Scientist: The target is a cytoplasmic protein from Moraxella, or possibly one domain of it: MKSYPIFELKALHGLCTNHRNLLKKYQQCACFHCLTYFDYSDIQKEDWIDNNDTALCPYCGIDAVLPNDFNNLIEENLLKTMQKYFFS

The starting design is a 67-residue minibinder: MKITPQELAEEFVDILLAQGYSSAEEAFERNAEWMRRQFEERLGEPGKESGKAVEWLAARRLRELLQ

A model of the two together, with the target as the first chain:
Amino acid sequence: MKSYPIFELKALHGLCTNHRNLLKKYQQCACFHCLTYFDYSDIQKEDWIDNNDTALCPYCGIDAVLPNDFNNLIEENLLKTMQKYFFS
Amino acid sequence: MKITPQELAEEFVDILLAQGYSSAEEAFERNAEWMRRQFEERLGEPGKESGKAVEWLAARRLRELLQ
Repeated sequence: MKSYPIFELKALHGLCTNHRNLLKKYQQCACFHCLTYFDYSDIQKEDWIDNNDTALCPYCGIDAVLPNDFNNLIEENLLKTMQKYFFS
Repeated sequence: MKITPQELAEEFVDILLAQGYSSAEEAFERNAEWMRRQFEERLGEPGKESGKAVEWLAARRLRELLQ
């Protein structure tokens, strides 16, 4: 039922690269490739690319990690919509 | 004078709504570059990264308020 306009999806997509400080600040992460929510501490040293500034998802290995806070800023339906738009 | 990305997004959305936009897409797309530049200037650190966060939060709030 709920839909998201493309301009919002594209703005959110900008947060999946060069985001290490945001991920550290919010501590919570979400991957829009495998739909896994996880902690910043799950990201291992070898999972960082782009001069250690972009995280790869520690569960699927794709550079689709978004910052998410404890209040679940990125709801499940939005995360699924991101997956469909960018990966299908 | 540390403002959060959420607070800054709310401030700029209020400015856009005062201009009379009725379309969230129009409001966002006409102002996205300007907002990003202002966000980076206002936040100071980490400028580009936090500016992207504010931009997305502004997009979400515009969608929520203008439906």

Where do they meet?

Colleague: Mostly along the binder's third helix. Its Trp56 lies against target Ala11, Leu12, Leu15 and Leu73, while its Glu49, Lys52 and Arg60 hydrogen-bond to the target's backbone. On the binder's second helix, Ala24, Glu25 and Phe28 gather around target Phe7. All the structures and outcomes we discuss are computed predictions of the interface, not measurements.

Scientist: What do Ser50Tyr and Trp56Phe do together?

Colleague: Predicted affinity rises, and this design becomes the parent, the one further mutations build on. Binder Ser50 has no stable contact, whereas tyrosine reaches target Asn21, Leu22 and Lys25. Phe56 keeps the tryptophan's hydrophobic partners and adds target Glu8. The added packing may explain the gain, but neither mutation can be credited alone.

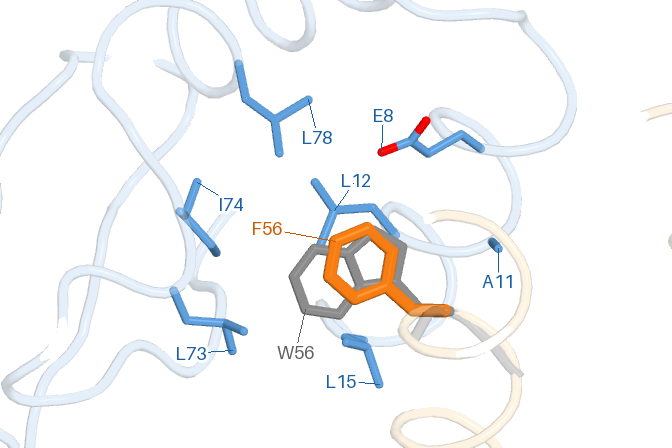
Trp56Phe, with the old side chain gray, the new one orange, and target residues including Ala11, Leu12 and Leu15 blue. These views use one predicted model apiece and draw its polar contacts as dashes; the discussion ignores those that don't recur across predictions.

Scientist: And Arg60Tyr, a turn further along that helix?

Colleague: It is predicted to be strongly deleterious. The parent's arginine rests against target Leu73 and hydrogen-bonds to its backbone. With tyrosine, the binder cannot be placed reliably. Perhaps a rigid, neutral ring cannot substitute for a flexible, positive side chain here.

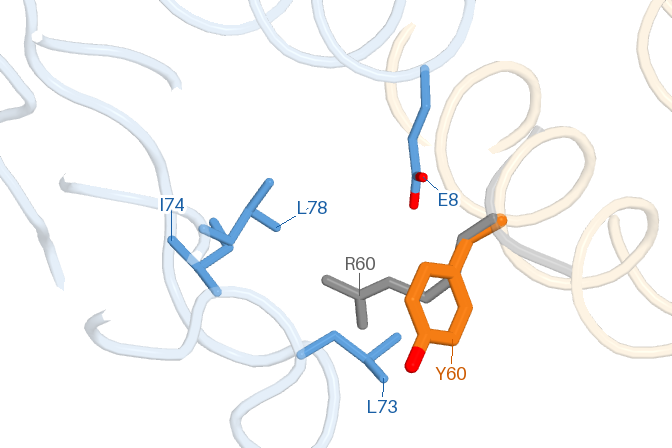
Arg60Tyr beside target Glu8, Leu73, Ile74 and Leu78.

Scientist: What about Met1Val, at the binder's N-terminus?

Colleague: That is predicted to be neutral, so the parent stays. Neither residue touches the target consistently in this comparison, which fits the lack of effect.

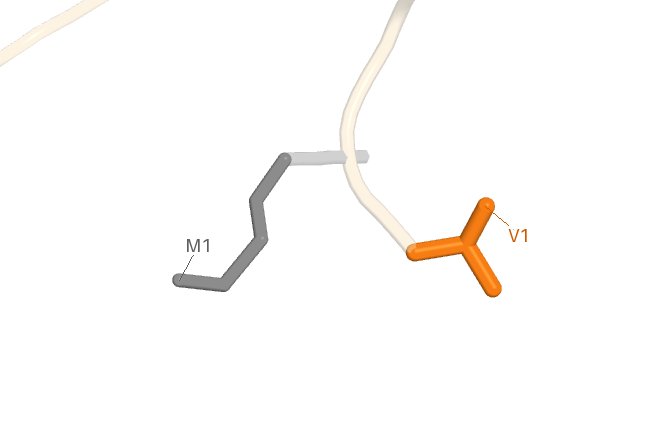
Met1Val, with the old binder overlaid on the new pose and no target residue close enough to draw.

Scientist: How does the charge reversal Lys52Glu fare?

Colleague: Predicted affinity falls sharply. The lysine hydrogen-bonds to the backbone of target Gly14 and Thr17. Glutamate still touches Gly14, but those bonds vanish. Backbone carbonyls need a donor, which an ammonium group supplies and a carboxylate cannot, so that is the likely cause.

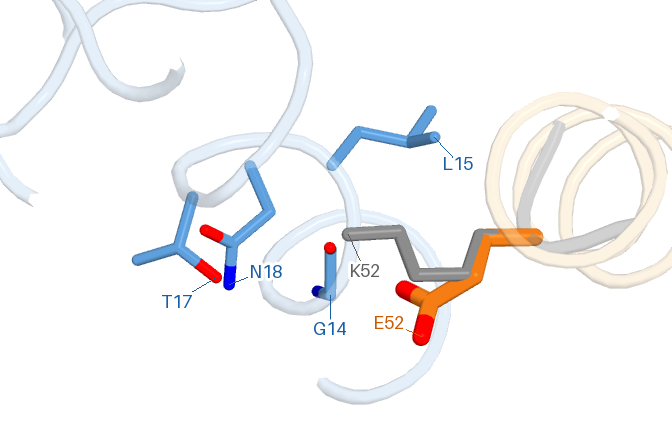
Lys52Glu with target Gly14, Leu15, Thr17 and Asn18.

Scientist: And Lys48Arg, also in the third helix?

Colleague: The modelled interface improves, making this the new parent. Neither side chain has a steady contact with the target, but nearby binder Lys52 now touches target Leu15 and bonds to the backbone of target Asn18. The benefit may therefore be indirect, through the positioning of that lysine.

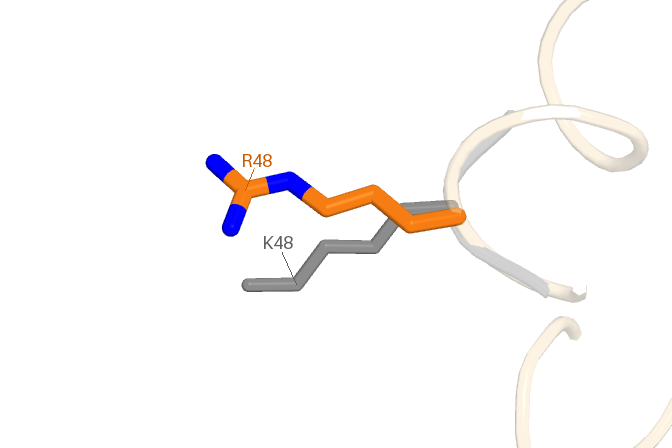
Lys48Arg, with no target residue near enough to show.

Scientist: What happens with Tyr50Val plus Phe56Trp?

Colleague: That design is expected to be a much weaker binder. Valine loses the tyrosine's contacts with target Asn21, Leu22 and Lys25. Tryptophan keeps target Ala11, Leu12 and Leu15, but trades Glu8, Leu73 and Leu78 for Asn72 and Ile74. Lost reach at 50 and extra bulk at 56 could both matter; again, the two change together.

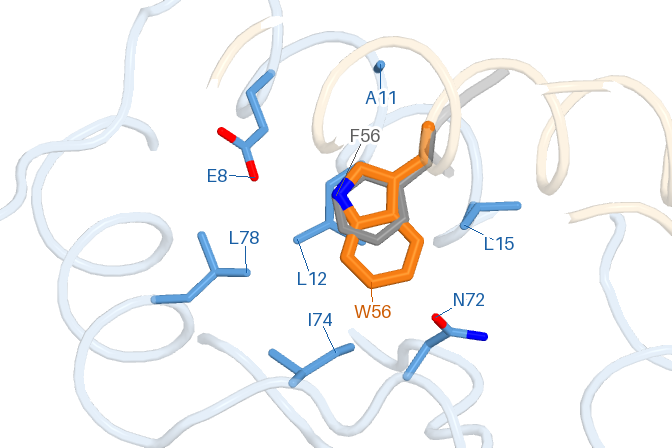
Phe56Trp among target residues including Leu12, Leu15, Asn72 and Ile74.

Scientist: And Glu55Gly with Phe56Leu?

Colleague: The modelled interface deteriorates badly, leaving no trustworthy pose. The parent's Glu55 only grazes target Ala11, while its Phe56 sits among target Glu8, Ala11, Leu12, Leu15, Leu73 and Leu78. Leucine may underfill that patch, and glycine may loosen the helix.

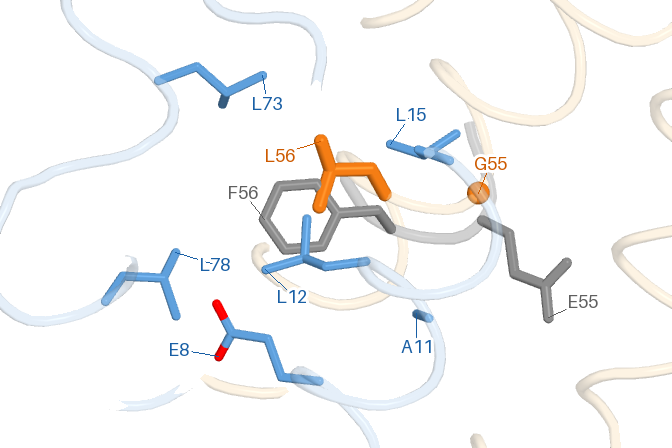
Phe56Leu and Glu55Gly near target Glu8, Ala11, Leu12 and Leu15.

Scientist: What does Glu55Asp do on its own?

Colleague: It lowers predicted affinity. Either residue just brushes target Ala11, but binder Lys52 loses target Leu15, and binder Arg60 stops packing against target Leu73. Aspartate suits helices less well than glutamate, so it may disturb how its neighbours are presented.

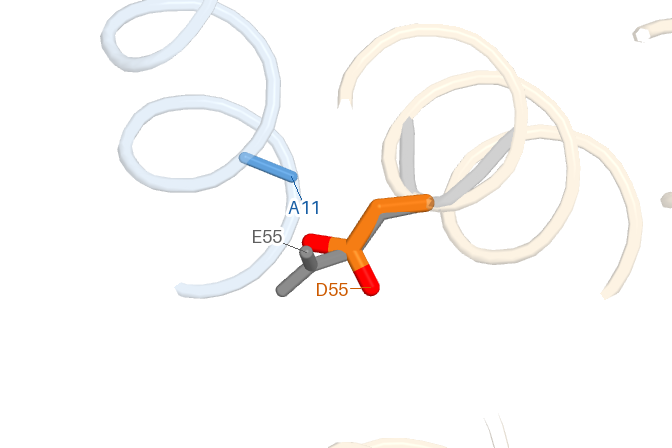
Glu55Asp beside target Ala11.

Scientist: How about Met1Arg with Ala24Leu?

Colleague: The pair is predicted to be very deleterious. In this parent, Met1 touches target Lys25 and Ala24 touches target Phe7, and neither replacement keeps a stable contact. Binder Lys52 also loses target Leu15 and Asn18. Leucine may be too large to sit where alanine does, though its share of the loss is unknown.

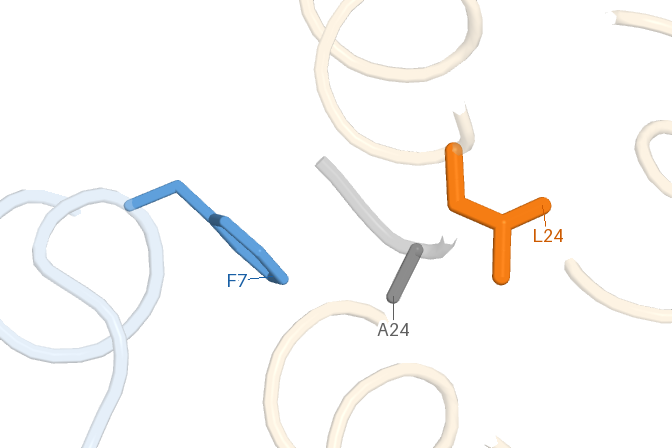
Ala24Leu with target Phe7.

Scientist: What follows from Phe28Leu and Glu49Ile?

Colleague: A large drop in predicted affinity. Leu28 still meets target Phe7, so the visible damage centres on binder position 49. Glutamate there bonds to the backbone of target Arg20, Asn21 and Leu22, and to the Asn21 side chain, much as a carboxylate caps the start of a helix. Isoleucine cannot accept hydrogen bonds and merely touches Asn21. That is a plausible cause, although Phe28Leu may contribute.

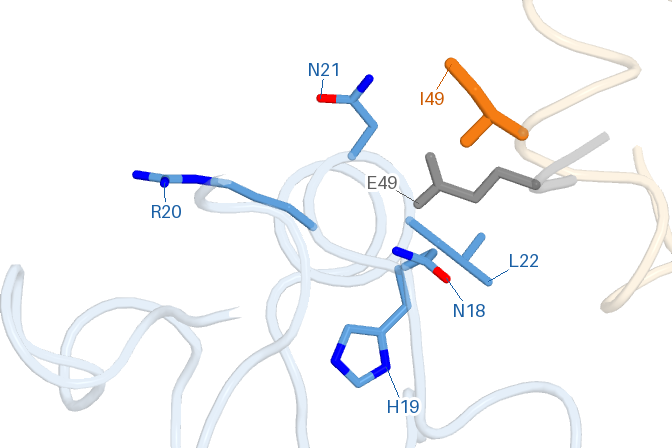
Glu49Ile against the target stretch from Asn18 to Leu22.

Scientist: And Glu25Gly, in the second helix?

Colleague: A far weaker binder is expected. Glutamate lies against target Phe7, presumably through its methylene groups, while glycine hardly reaches the ring. Binder Lys52 again loses target Leu15 and Asn18. Removing the side chain may cost both packing and helix stability.

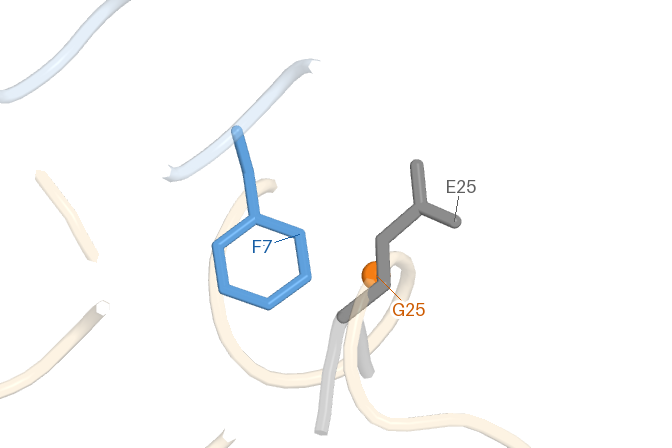
Glu25Gly next to target Phe7.

Scientist: What is the effect of Met1Glu?

Colleague: Predicted affinity falls. The methionine's contact with target Lys25 disappears, and glutamate forms no lasting salt bridge in its place. Binder Lys52 also slips off target Leu15. Since valine is neutral in an earlier parent, the trouble may be the charge more than the absence of methionine.

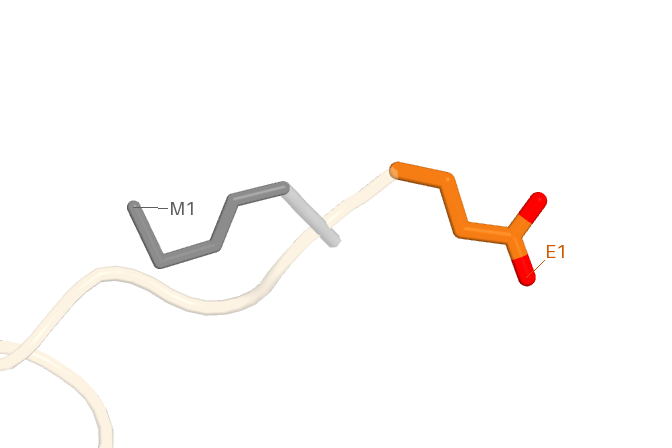
Met1Glu, with the old binder superposed on the new pose and no target residue within drawing range.

Scientist: And Ala53Leu together with Phe56Asn?

Colleague: They are predicted to be severely deleterious, and the binder's placement becomes uncertain. In the parent, Ala53 sits against target Leu22 and Phe56 covers the leucine-rich patch. Leucine might crowd the first spot, and a small, polar asparagine seems a poor match for the second.

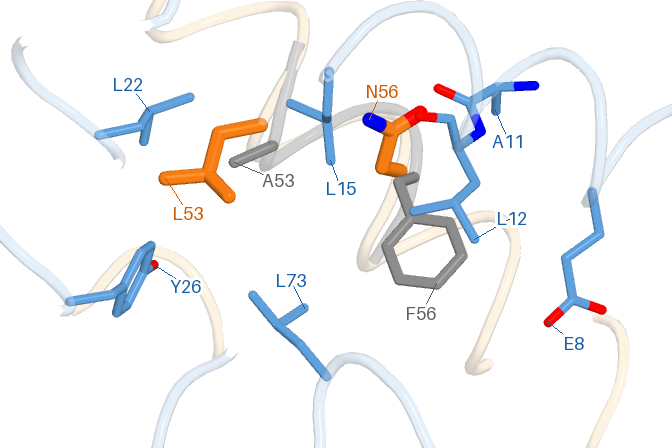
Phe56Asn and Ala53Leu, laid onto the parent's pose, with target residues including Leu12, Leu15, Leu22 and Tyr26.

Scientist: What about Glu49Asp with Lys52Phe?

Colleague: The modelled interface gets much worse. Asp49 keeps the charge but only touches target Leu22, with none of the glutamate's hydrogen bonds. Phe52 retains packing against target Gly14 and Leu15 but cannot donate to the backbone. The mutations aren't separated, yet they suggest that reach matters at 49 and a donor at 52.

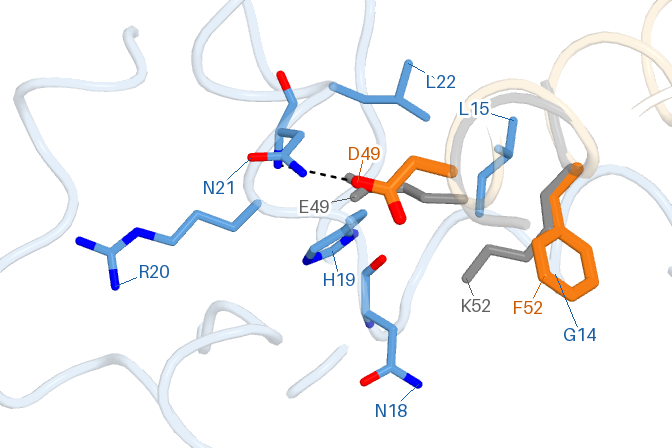
Glu49Asp and Lys52Phe with target Gly14, Leu15 and Asn18 through Leu22.

Scientist: How do Glu45Pro and Pro46Leu fare, in the loop before the third helix?

Colleague: They are predicted to be beneficial, and both pass into the new parent. Neither original residue has a persistent target contact, nor does Pro45, but Leu46 reaches target Asn21. The gain comes even though binder Arg60 no longer packs against target Leu73. It could reflect the new contact, a loop reshaped by the shifted proline, or both.

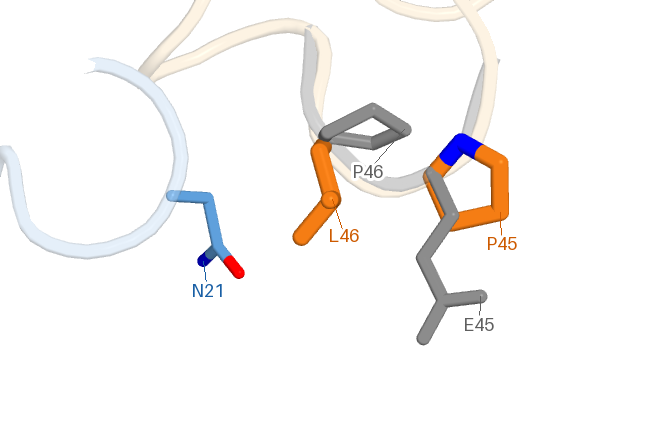
Pro46Leu and Glu45Pro near target Asn21.

Scientist: And Ala24Gln with Leu57Tyr?

Colleague: Predicted affinity drops steeply. Gln24 only skims target Phe7, where alanine packs against it. Tyr57, unlike the leucine, engages the target, hydrogen-bonding to Tyr26 and touching Leu73. Binder Glu49 also ends up near the like-charged target Asp53. That repulsion or the poorer fit at Phe7 may outweigh the additions, but the contacts don't clearly explain so large a loss.

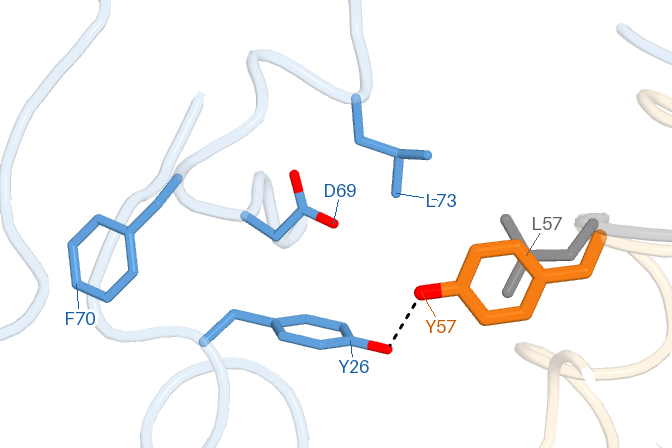
Leu57Tyr with target Tyr26, Asp69, Phe70 and Leu73.

Scientist: What does Glu55Asp do in this parent?

Colleague: Once more, it is expected to give a weaker binder. The glancing contact with target Ala11 persists and nothing else shifts, so contacts offer no explanation. Aspartate's lower helix propensity would fit both results.

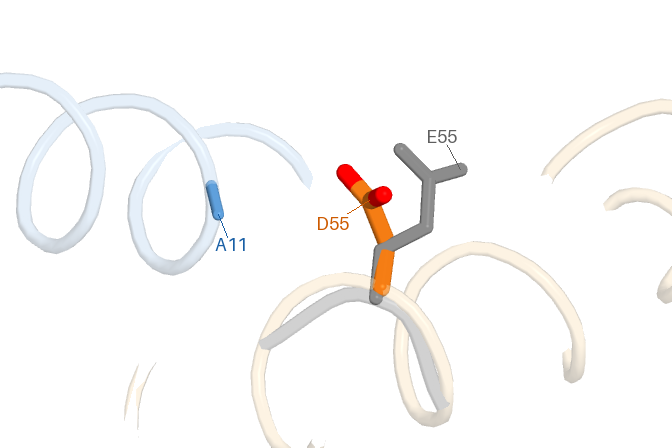
Glu55Asp and target Ala11.

Scientist: And Glu25Lys combined with Phe56His?

Colleague: The modelled interface deteriorates greatly, with no dependable pose to inspect. The parent's Glu25 rests on target Phe7, and its Phe56 on the patch around target Leu12, Leu15 and Leu78. Histidine is aromatic but smaller and more polar, which may suit those leucines poorly. The charge reversal at 25 could also contribute.

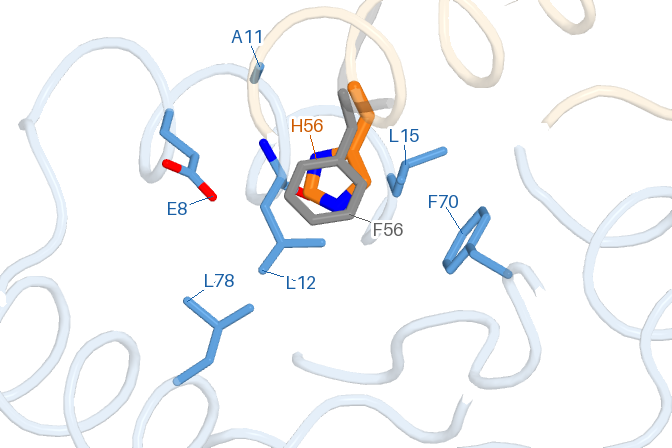
Phe56His, laid onto the parent's pose, with target residues including Leu12, Leu15, Phe70 and Leu78.

Scientist: Which design is best overall?

Colleague: The one carrying Glu45Pro, Pro46Leu, Lys48Arg, Ser50Tyr and Trp56Phe. Its interface is confidently modelled, and it is predicted to bind far better than the start. Its sequence is: MKITPQELAEEFVDILLAQGYSSAEEAFERNAEWMRRQFEERLGPLGREYGKAVEFLAARRLRELLQ

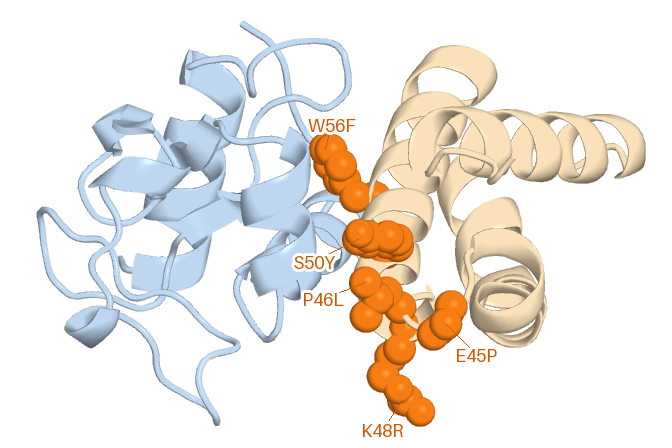
The whole final complex, with the target pale blue, the binder pale orange and side chains that differ from the start as orange spheres.

Scientist: So what does this target want from a binder?

Colleague: The predictions favor a helix that combines hydrogen bonds to the target's backbone with close hydrophobic packing. Binder position 49 suits a carboxylate long enough to reach target Arg20 through Leu22, and position 52 a donor such as lysine for target Gly14, Thr17 and Asn18. Phenylalanine at 56 covers the patch around target Leu12 and Leu15, while tyrosine at 50 and leucine at 46 extend the packing around target Asn21. Of these, only position 52 is changed in isolation, so the other preferences are less certain.

They also favor keeping binder Ala24, Glu25, Phe28 and Ala59 around target Phe7, Ala53 against target Leu22, and Arg60 and Arg63 beside target Glu8, where Arg63 forms a salt bridge. Arginine is preferred to lysine at binder position 48, despite making no steady contact.

They disfavor designs with an acidic residue at 1 or 52, tyrosine at 60, glycine or aspartate at the helical positions tried, bulkier replacements for Ala24 or Ala53, or a smaller or more polar residue at 56.